Q: The target is the UPF0235 protein A9Q83_06130 from Alphaproteobacteria: MNEPYELCGAGVKLLVRLSPGSSANRMDGLYHQADGACRLRVKVTAVPEKGKANKALTKVLSKKLKIPARDMELISGQTDRNKTILITGNADQVMSELKLRFAEFS

The starting binder is a nanobody, numbered sequentially along its chain: QVQLVESGGGLVQAGGSLRLSCAASRSISSFYSIGWYRQAPGKQRELVADITKGGSTIYADSVKGRFTIARDNAKNTAYLQMNSLKPEDTAVYYCNALIKGSPYQELWGQGTQVTVSS

Here is the predicted structure of the unmutated complex.
Amino acid sequence: MNEPYELCGAGVKLLVRLSPGSSANRMDGLYHQADGACRLRVKVTAVPEKGKANKALTKVLSKKLKIPARDMELISGQTDRNKTILITGNADQVMSELKLRFAEFS
Amino acid sequence: QVQLVESGGGLVQAGGSLRLSCAASRSISSFYSIGWYRQAPGKQRELVADITKGGSTIYADSVKGRFTIARDNAKNTAYLQMNSLKPEDTAVYYCNALIKGSPYQELWGQGTQVTVSS
Repeated sequence: MNEPYELCGAGVKLLVRLSPGSSANRMDGLYHQADGACRLRVKVTAVPEKGKANKALTKVLSKKLKIPARDMELISGQTDRNKTILITGNADQVMSELKLRFAEFS
Repeated sequence: QVQLVESGGGLVQAGGSLRLSCAASRSISSFYSIGWYRQAPGKQRELVADITKGGSTIYADSVKGRFTIARDNAKNTAYLQMNSLKPEDTAVYYCNALIKGSPYQELWGQGTQVTVSS
């Protein structure tokens, strides 16, 4: 089963598909791309201006995943709906928490 | 405009060895991390090995004891020594780097094919 996160030396990479200008701020399922990538779909109400939607994304993820926003860095997709977030910290602990959250989600 | 170029892939018999290189177009001494991912047909990309600026390494369980990652800051190159290769190591291997900043930059190479025949 493909997951929207992957281990790396700096922590864990979370793959996201962002939908700005939505009616709510929420995590909204998994999105499977033809290239094999699996992304977490996230909806935010913030407008699709590059700084605002990205900040809203971090806030939604921090609240829903219970991970401090300061531990999240956008590393790819600054102006793209397909984004990669680096979650820094103890990689094993982060992976365990993500597995639990995504098991509940699916 | 930093570029990562992989080399060293190819065809090898099971039990053999290969050494992959990832040359960067600028100094890697400041890279937060540099490492290798692989993707086999029909499978999700997976981490193989990664090394941080401080020298900490991480390996996938499937390659521990067989693969070794190293960096040579003087040559702006990261190396992946792959020993005791198995057919299941067959994949395209991609170099990946993170450059710390505001914002961070994630870089990917174009990939190099590794094929392990039985």

A: Every structure and every effect on binding described here comes from computation, not experiment.

Q: The first candidate changes the binder's Asn96 to Tyr. This CDR3 asparagine hydrogen-bonds to target Lys13. Should I expect a boost in binding?

A: No, expect a steep decline. The model cannot place this candidate reliably on the target. A large ring probably fits poorly where a small amide meets the lysine. The starting sequence remains the working design.

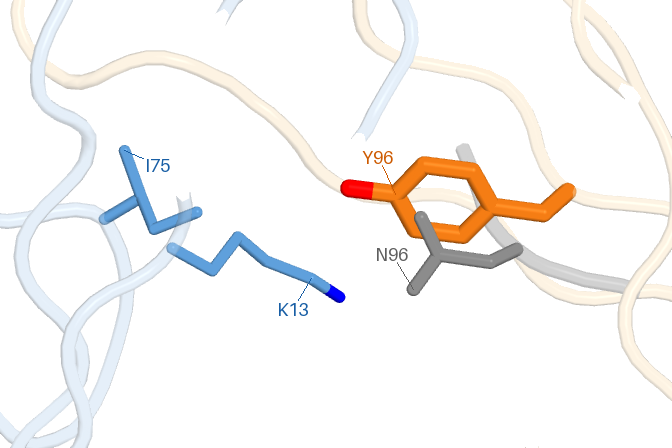
Asn96 to Tyr near target Lys13 and Ile75, with the old side chain gray, the new one orange and target residues blue. Only one of the repeated predictions is pictured each time, with dashes for its possible hydrogen bonds; the description keeps to bonds found in a majority of the models.

Q: In CDR2, binder Ile58 rests against target Leu7. How does Ile58 to Phe affect the thermodynamic favourability of binding?

A: It is essentially unaffected in the prediction. The ring touches target Leu7 and Cys8, while nearby contacts reshuffle and binder Arg45 loses its salt bridge to target Glu6. Gains and losses may cancel, and Ile58 stays.

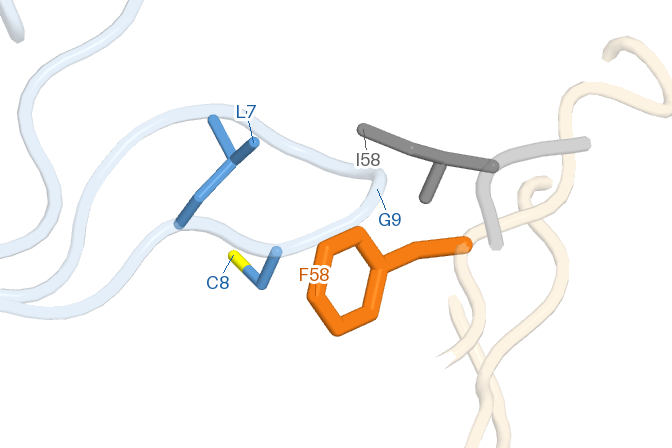
Ile58 to Phe beside target Leu7, Cys8 and Gly9.

Q: Binder Glu106, in CDR3, forms a salt bridge with target Lys13, and both lies against target Ile75 and hydrogen-bonds to it backbone to backbone. Is binding lower or higher after Glu106 to Phe?

A: Much lower, by prediction, with no dependable bound structure. Phenylalanine cannot pair with the lysine's positive charge as a carboxylate does, which is probably part of the cost. Glu106 stays.

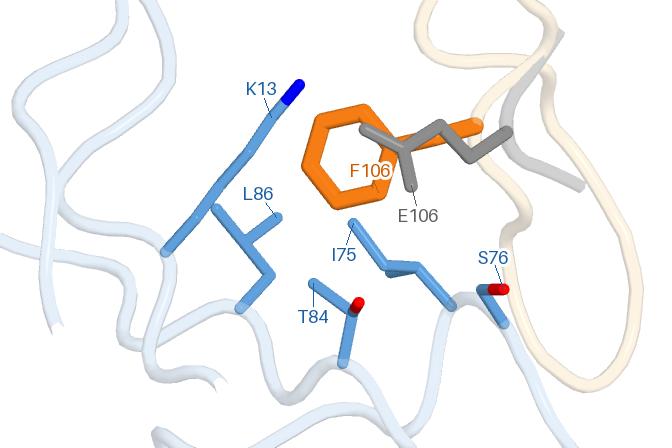
Glu106 to Phe, overlaid on the earlier pose, with target Lys13, Ile75 and Thr84.

Q: Binder Tyr32, in CDR1, sits against target Ala10. Should I expect Tyr32 to His to boost binding?

A: No, expect no real change. Histidine only grazes Ala10, which suggests that this contact contributes little. The substitution is not adopted.

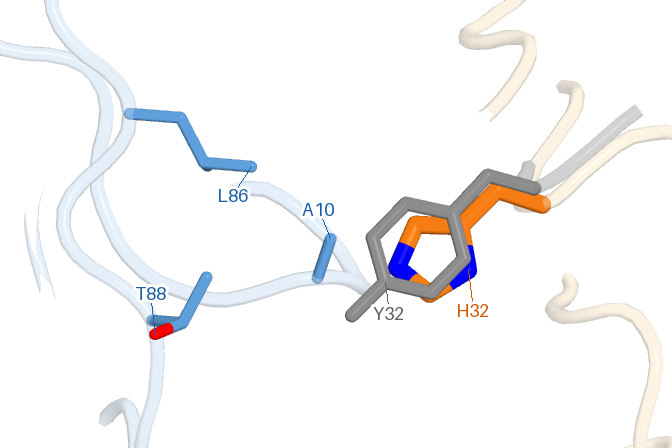
Tyr32 to His near target Ala10, Leu86 and Thr88.

Q: The next candidate combines Tyr32 to Gly, Leu98 to Ala and Glu106 to Arg. Binder Leu98 covers target Ile75 and Leu86, while the other two meet target Ala10 and Lys13 as before. What happens to the favourability of binding?

A: It goes down sharply in the prediction, and no convincing complex emerges. The candidate removes hydrophobic surface and puts a positive charge near target Lys13. Either could hurt, but the effects cannot be separated. The working design stands.

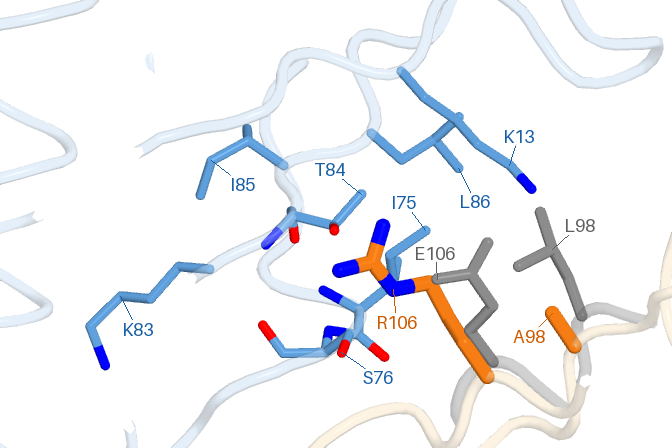
Glu106 to Arg and Leu98 to Ala, overlaid on the earlier pose, with target Lys13, Ile75 and Leu86.

Q: Is binding lower or higher after Leu98 to Ile alone, at that same contact with target Ile75 and Leu86?

A: Higher, according to the model. Isoleucine touches the same target residues. Elsewhere, binder Thr52 gains contact with target Gly9 and binder Ile58 with target Cys8, while the Arg45 salt bridge and some contacts with target Leu7 disappear. These shifts do not clearly explain the gain, though a side chain that branches closer to the backbone may fit this hydrophobic patch better. Ile98 enters the working design.

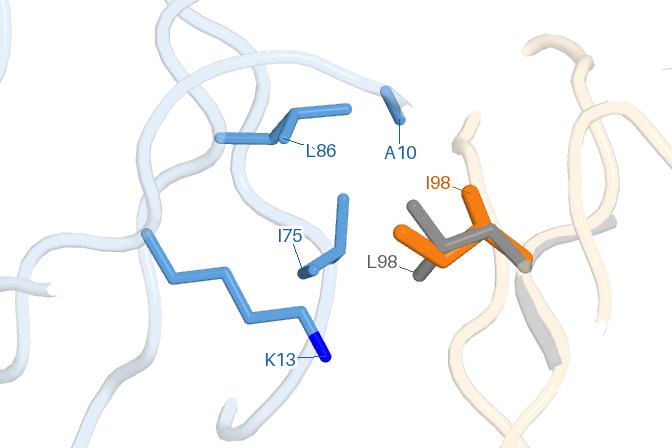
Leu98 to Ile with target Ala10, Lys13, Ile75 and Leu86.

Q: Binder Gln105, in CDR3, only brushes target Ile75. Should I expect Gln105 to Tyr to boost binding?

A: No, expect about the same. Tyrosine makes equally little contact, so this side chain seems peripheral. The working design keeps Gln105.

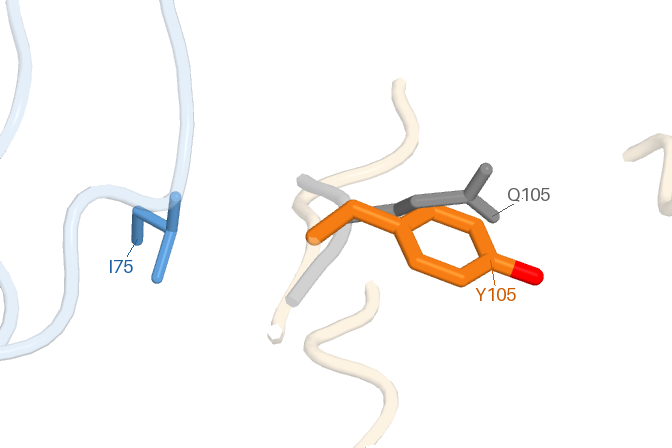
Gln105 to Tyr near target Ile75.

Q: Now take Asp50 to Leu, Tyr104 to Ser and Glu106 to Leu. Binder Asp50 hydrogen-bonds to the backbone of target Gly9, binder Tyr104 lies against target Glu73, Ile75 and Leu86, and Glu106 pairs with target Lys13. How is the favourability of binding affected?

A: The prediction has it falling a long way, without a trustworthy pose. Leucine side chains can supply neither the hydrogen bond nor the salt bridge, and serine covers less surface than tyrosine. No single substitution can be blamed, and none is kept.

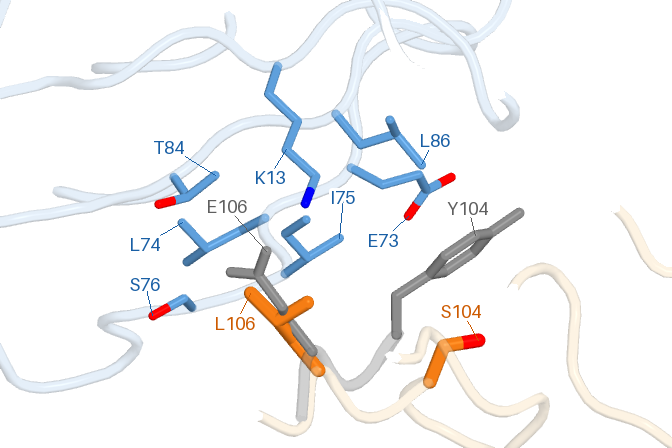
Tyr104 to Ser and Glu106 to Leu, overlaid on the earlier pose, with target Lys13, Glu73, Ile75 and Leu86.

Q: Binder Ile58 now touches target Leu7 and Cys8. Binder Pro103 skims target Leu74 and Gln78, and Gln105 skims target Ile75. Is binding lower or higher after Ile58 to Leu, Pro103 to Thr and Gln105 to Val?

A: Neither; it is predicted to be essentially the same. Leu58 extends its contact to target Gly9, Thr103 makes no lasting contact, and Val105 remains marginal. These positions appear tolerant, although offsetting effects are possible. The working design is unchanged.

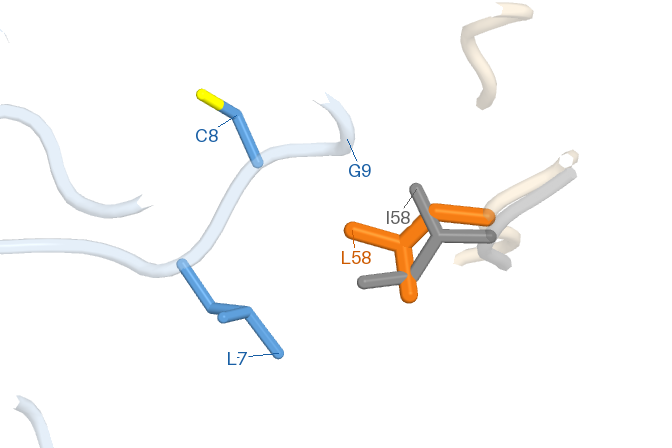
Ile58 to Leu beside target Leu7, Cys8 and Gly9.

Q: Binder Tyr32 currently contacts target Ala10 and Leu86, Thr52 contacts target Gly9, and Glu106 holds target Lys13. Should I expect Tyr32 to Val, Thr52 to Leu and Glu106 to Trp to boost binding?

A: No, expect a large decline, with the binder's placement left uncertain. Losing the glutamate is a plausible cause, given the phenylalanine result, but the other substitutions may contribute. All are discarded.

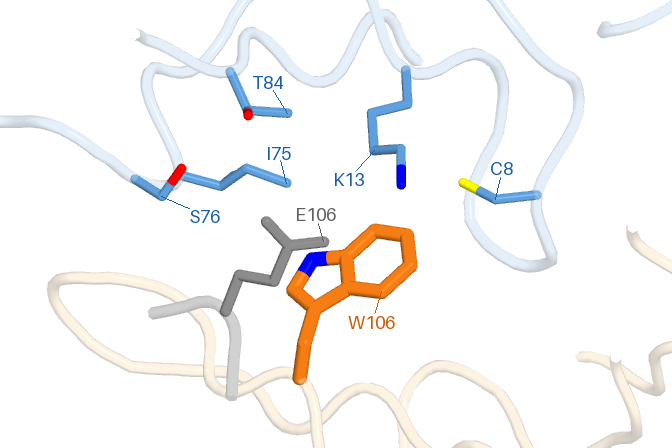
Glu106 to Trp with target Lys13, Ile75, Ser76 and Thr84.

Q: What about Tyr32 to Ser, Ile58 to Trp and Glu106 to Pro? The old residues meet target Ala10 and Leu86, Leu7 and Cys8, and Lys13 and Ile75, respectively. How does the favourability of binding respond?

A: It drops heavily in the model, which finds no reliable arrangement. Proline lacks both the charge and the backbone NH, so it could disrupt the pairing with target Ile75 as well as the salt bridge. The shares of Ser32 and Trp58 are unknown, and nothing is carried forward.

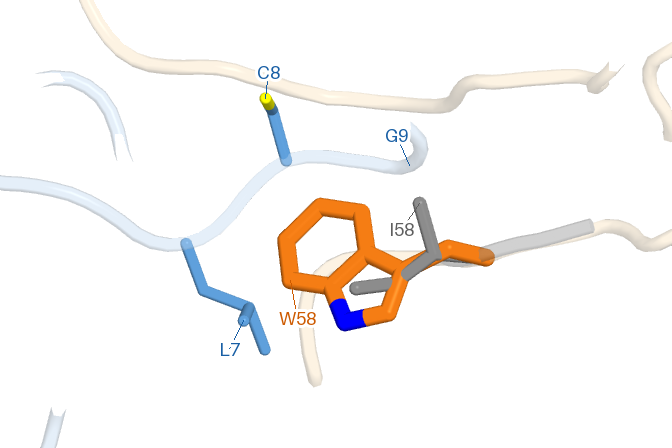
Ile58 to Trp, overlaid on the earlier pose, with target Leu7, Cys8 and Gly9.

Q: Binder Ser33, in CDR1, hardly reaches target Ala10. Tyr104 lies against target Glu73, Ile75 and Leu86, and Gln105 brushes target Ile75. Is binding lower or higher after Ser33 to Tyr, Tyr104 to Asp and Gln105 to Tyr?

A: Higher, in the prediction. Tyr33 lies along target Cys8, Gly9 and Ala10 and hydrogen-bonds to target Lys13. Asp104 touches target Glu73 and makes a backbone hydrogen bond with it, despite their like charges, while Tyr105 stays peripheral. The binder's Arg45 salt bridge returns, and its Tyr32 loses contact. The new tyrosine contacts look useful, but this candidate alone cannot assign credit. All three substitutions join the working design.

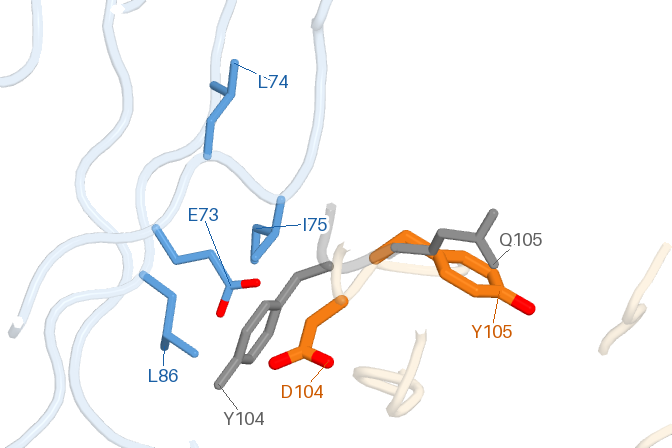
Tyr104 to Asp and Gln105 to Tyr with target Glu73, Leu74, Ile75 and Leu86.

Q: In this design, binder Glu106 still engages target Lys13 and Ile75. Should I expect Glu106 to Trp by itself to boost binding?

A: No, expect a severe decline, again with no credible complex. Here the substitution is enough on its own, probably because a bulky neutral ring cannot reproduce the glutamate's fit with the lysine. Glu106 stays.

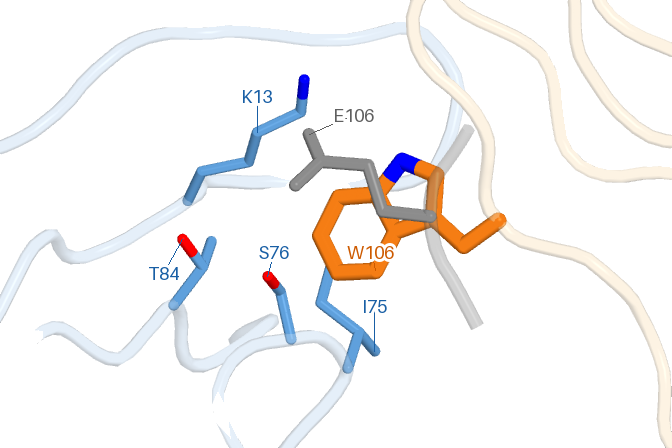
Glu106 to Trp, overlaid on the earlier pose, with target Lys13, Ile75, Ser76 and Thr84.

Q: How is the favourability of binding affected by Glu106 to Asp, which shortens that partner of target Lys13 by one carbon?

A: It goes down greatly in the prediction. Aspartate retains the salt bridge and the contacts with target Ile75, yet binder Tyr37 loses its hydrogen bond to target Lys13. The shorter acid may draw the lysine away from that partner. Reach seems to matter along with charge, and glutamate is retained.

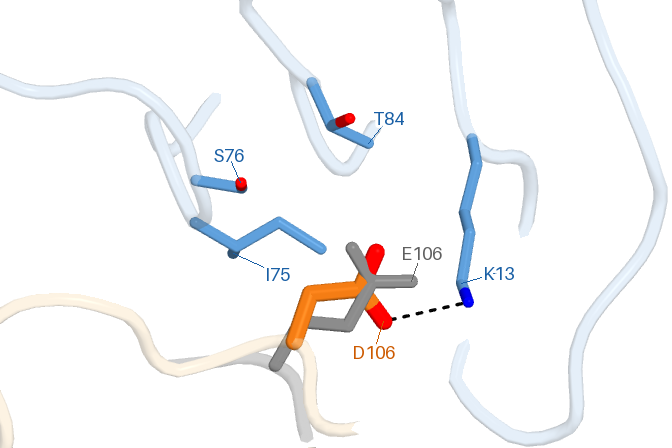
Glu106 to Asp with target Lys13, Ile75, Ser76 and Thr84.

Q: Binder Tyr33 spans target Cys8 to Ala10 and hydrogen-bonds to target Lys13. Is binding lower or higher after Tyr33 to Ser?

A: Far lower, as modelled. Serine touches only target Gly9 and is apparently too short to reach the lysine. New contacts from binder Glu106 to target Ser76 and Thr84 do not compensate. This isolates Tyr33 as important to the working design, where it remains.

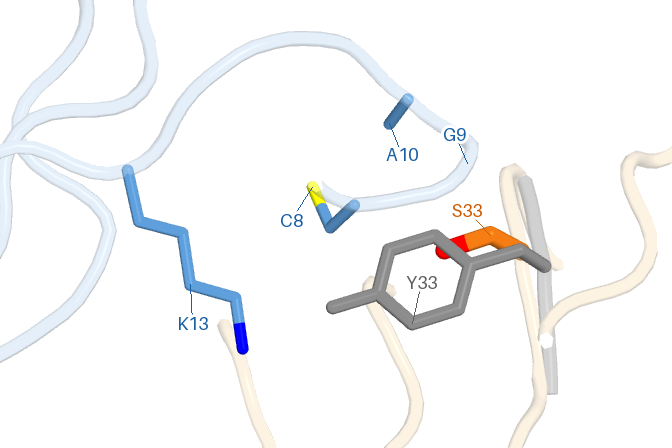
Tyr33 to Ser with target Cys8, Gly9, Ala10 and Lys13.

Q: Binder Asp104 rests against target Glu73, close to its negative charge, with a backbone hydrogen bond between them. Should I expect Asp104 to Ala to boost binding?

A: No, expect a decline. Alanine keeps the backbone bond and removes the like charge, but no longer packs against Glu73. That packing, or an influence of aspartate on the loop's shape, may outweigh any repulsion. Asp104 stays.

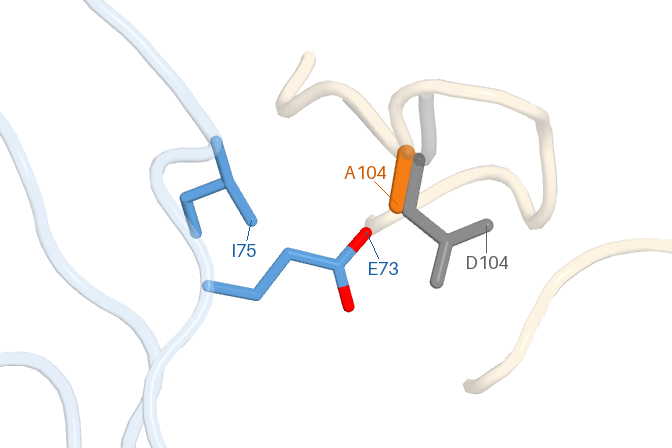
Asp104 to Ala near target Glu73 and Ile75.

Q: How is the favourability of binding affected by Tyr33 to Phe, which removes the hydroxyl from the binder ring that meets target Cys8 to Ala10 and Lys13?

A: It is predicted to go down sharply. Phenylalanine preserves the packing along Cys8, Gly9 and Ala10 but loses the hydrogen bond to Lys13. Together with the serine result, this suggests that the position needs a hydroxyl held far enough out to meet the lysine. Tyr33 is kept.

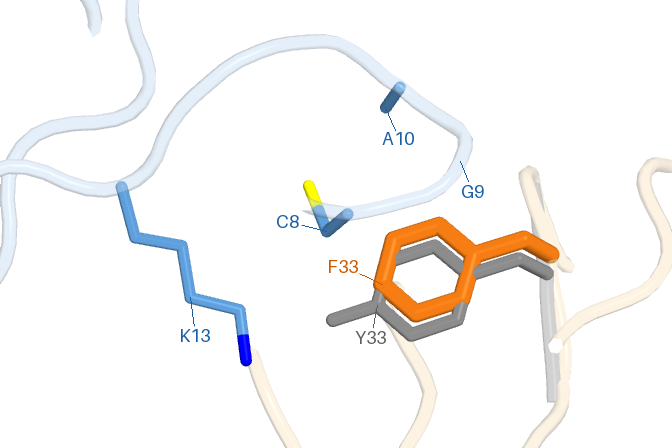
Tyr33 to Phe with target Cys8, Gly9, Ala10 and Lys13.

Q: Is binding lower or higher after Asp104 to Thr, at the binder's contact with target Glu73?

A: Lower, by prediction. Threonine hydrogen-bonds to Glu73 and touches target Ile75, which looks reasonable, so the contacts do not readily explain the loss. Like alanine, it gives up aspartate's packing against Glu73, which may matter. Asp104 remains.

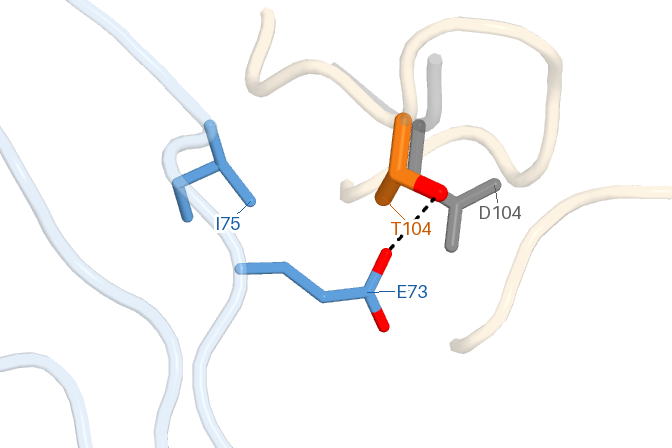
Asp104 to Thr near target Glu73 and Ile75.

Q: Which design comes out best overall?

A: The working design carrying Ser33 to Tyr, Leu98 to Ile, Tyr104 to Asp and Gln105 to Tyr. It is predicted to bind far better than the start, with moderate confidence in the modelled interface.

Its sequence is: QVQLVESGGGLVQAGGSLRLSCAASRSISSFYYIGWYRQAPGKQRELVADITKGGSTIYADSVKGRFTIARDNAKNTAYLQMNSLKPEDTAVYYCNAIIKGSPDYELWGQGTQVTVSS

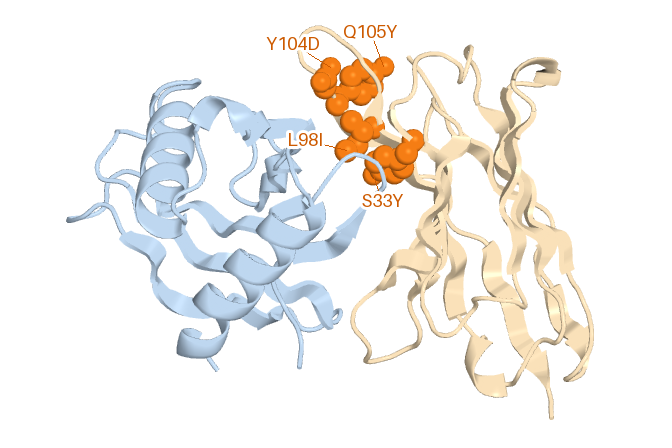
The final complex, with the target pale blue, the binder pale orange and the side chains that differ from the start as orange spheres.

Q: What does this target want from a binder?

A: Above all, the predictions favor well-placed polar partners around target Lys13: a salt bridge from binder Glu106 and hydrogen bonds from binder Tyr33, Tyr37 and Asn96. They also favor hydrophobic cover for target Ile75 and Leu86, with isoleucine ahead of leucine at binder position 98, next to the backbone pairing of Glu106 with Ile75. At binder position 104, aspartate does better than alanine or threonine, for uncertain reasons.

The target's N-terminal stretch supplies the other main surface. There binder Arg45 pairs with Glu6, Leu47 and Ile58 cover Leu7, and Asp50 hydrogen-bonds to the Gly9 backbone, though of these only Ile58 is varied alone. Binder positions 32, 58, 103 and 105 accept some substitutions with little predicted effect.

The changes to avoid, on these predictions, are those that disturb the lysine's partners: a bulky ring at binder position 96 or 106, a shorter acid at 106, or a residue at 33 without tyrosine's reach and hydroxyl.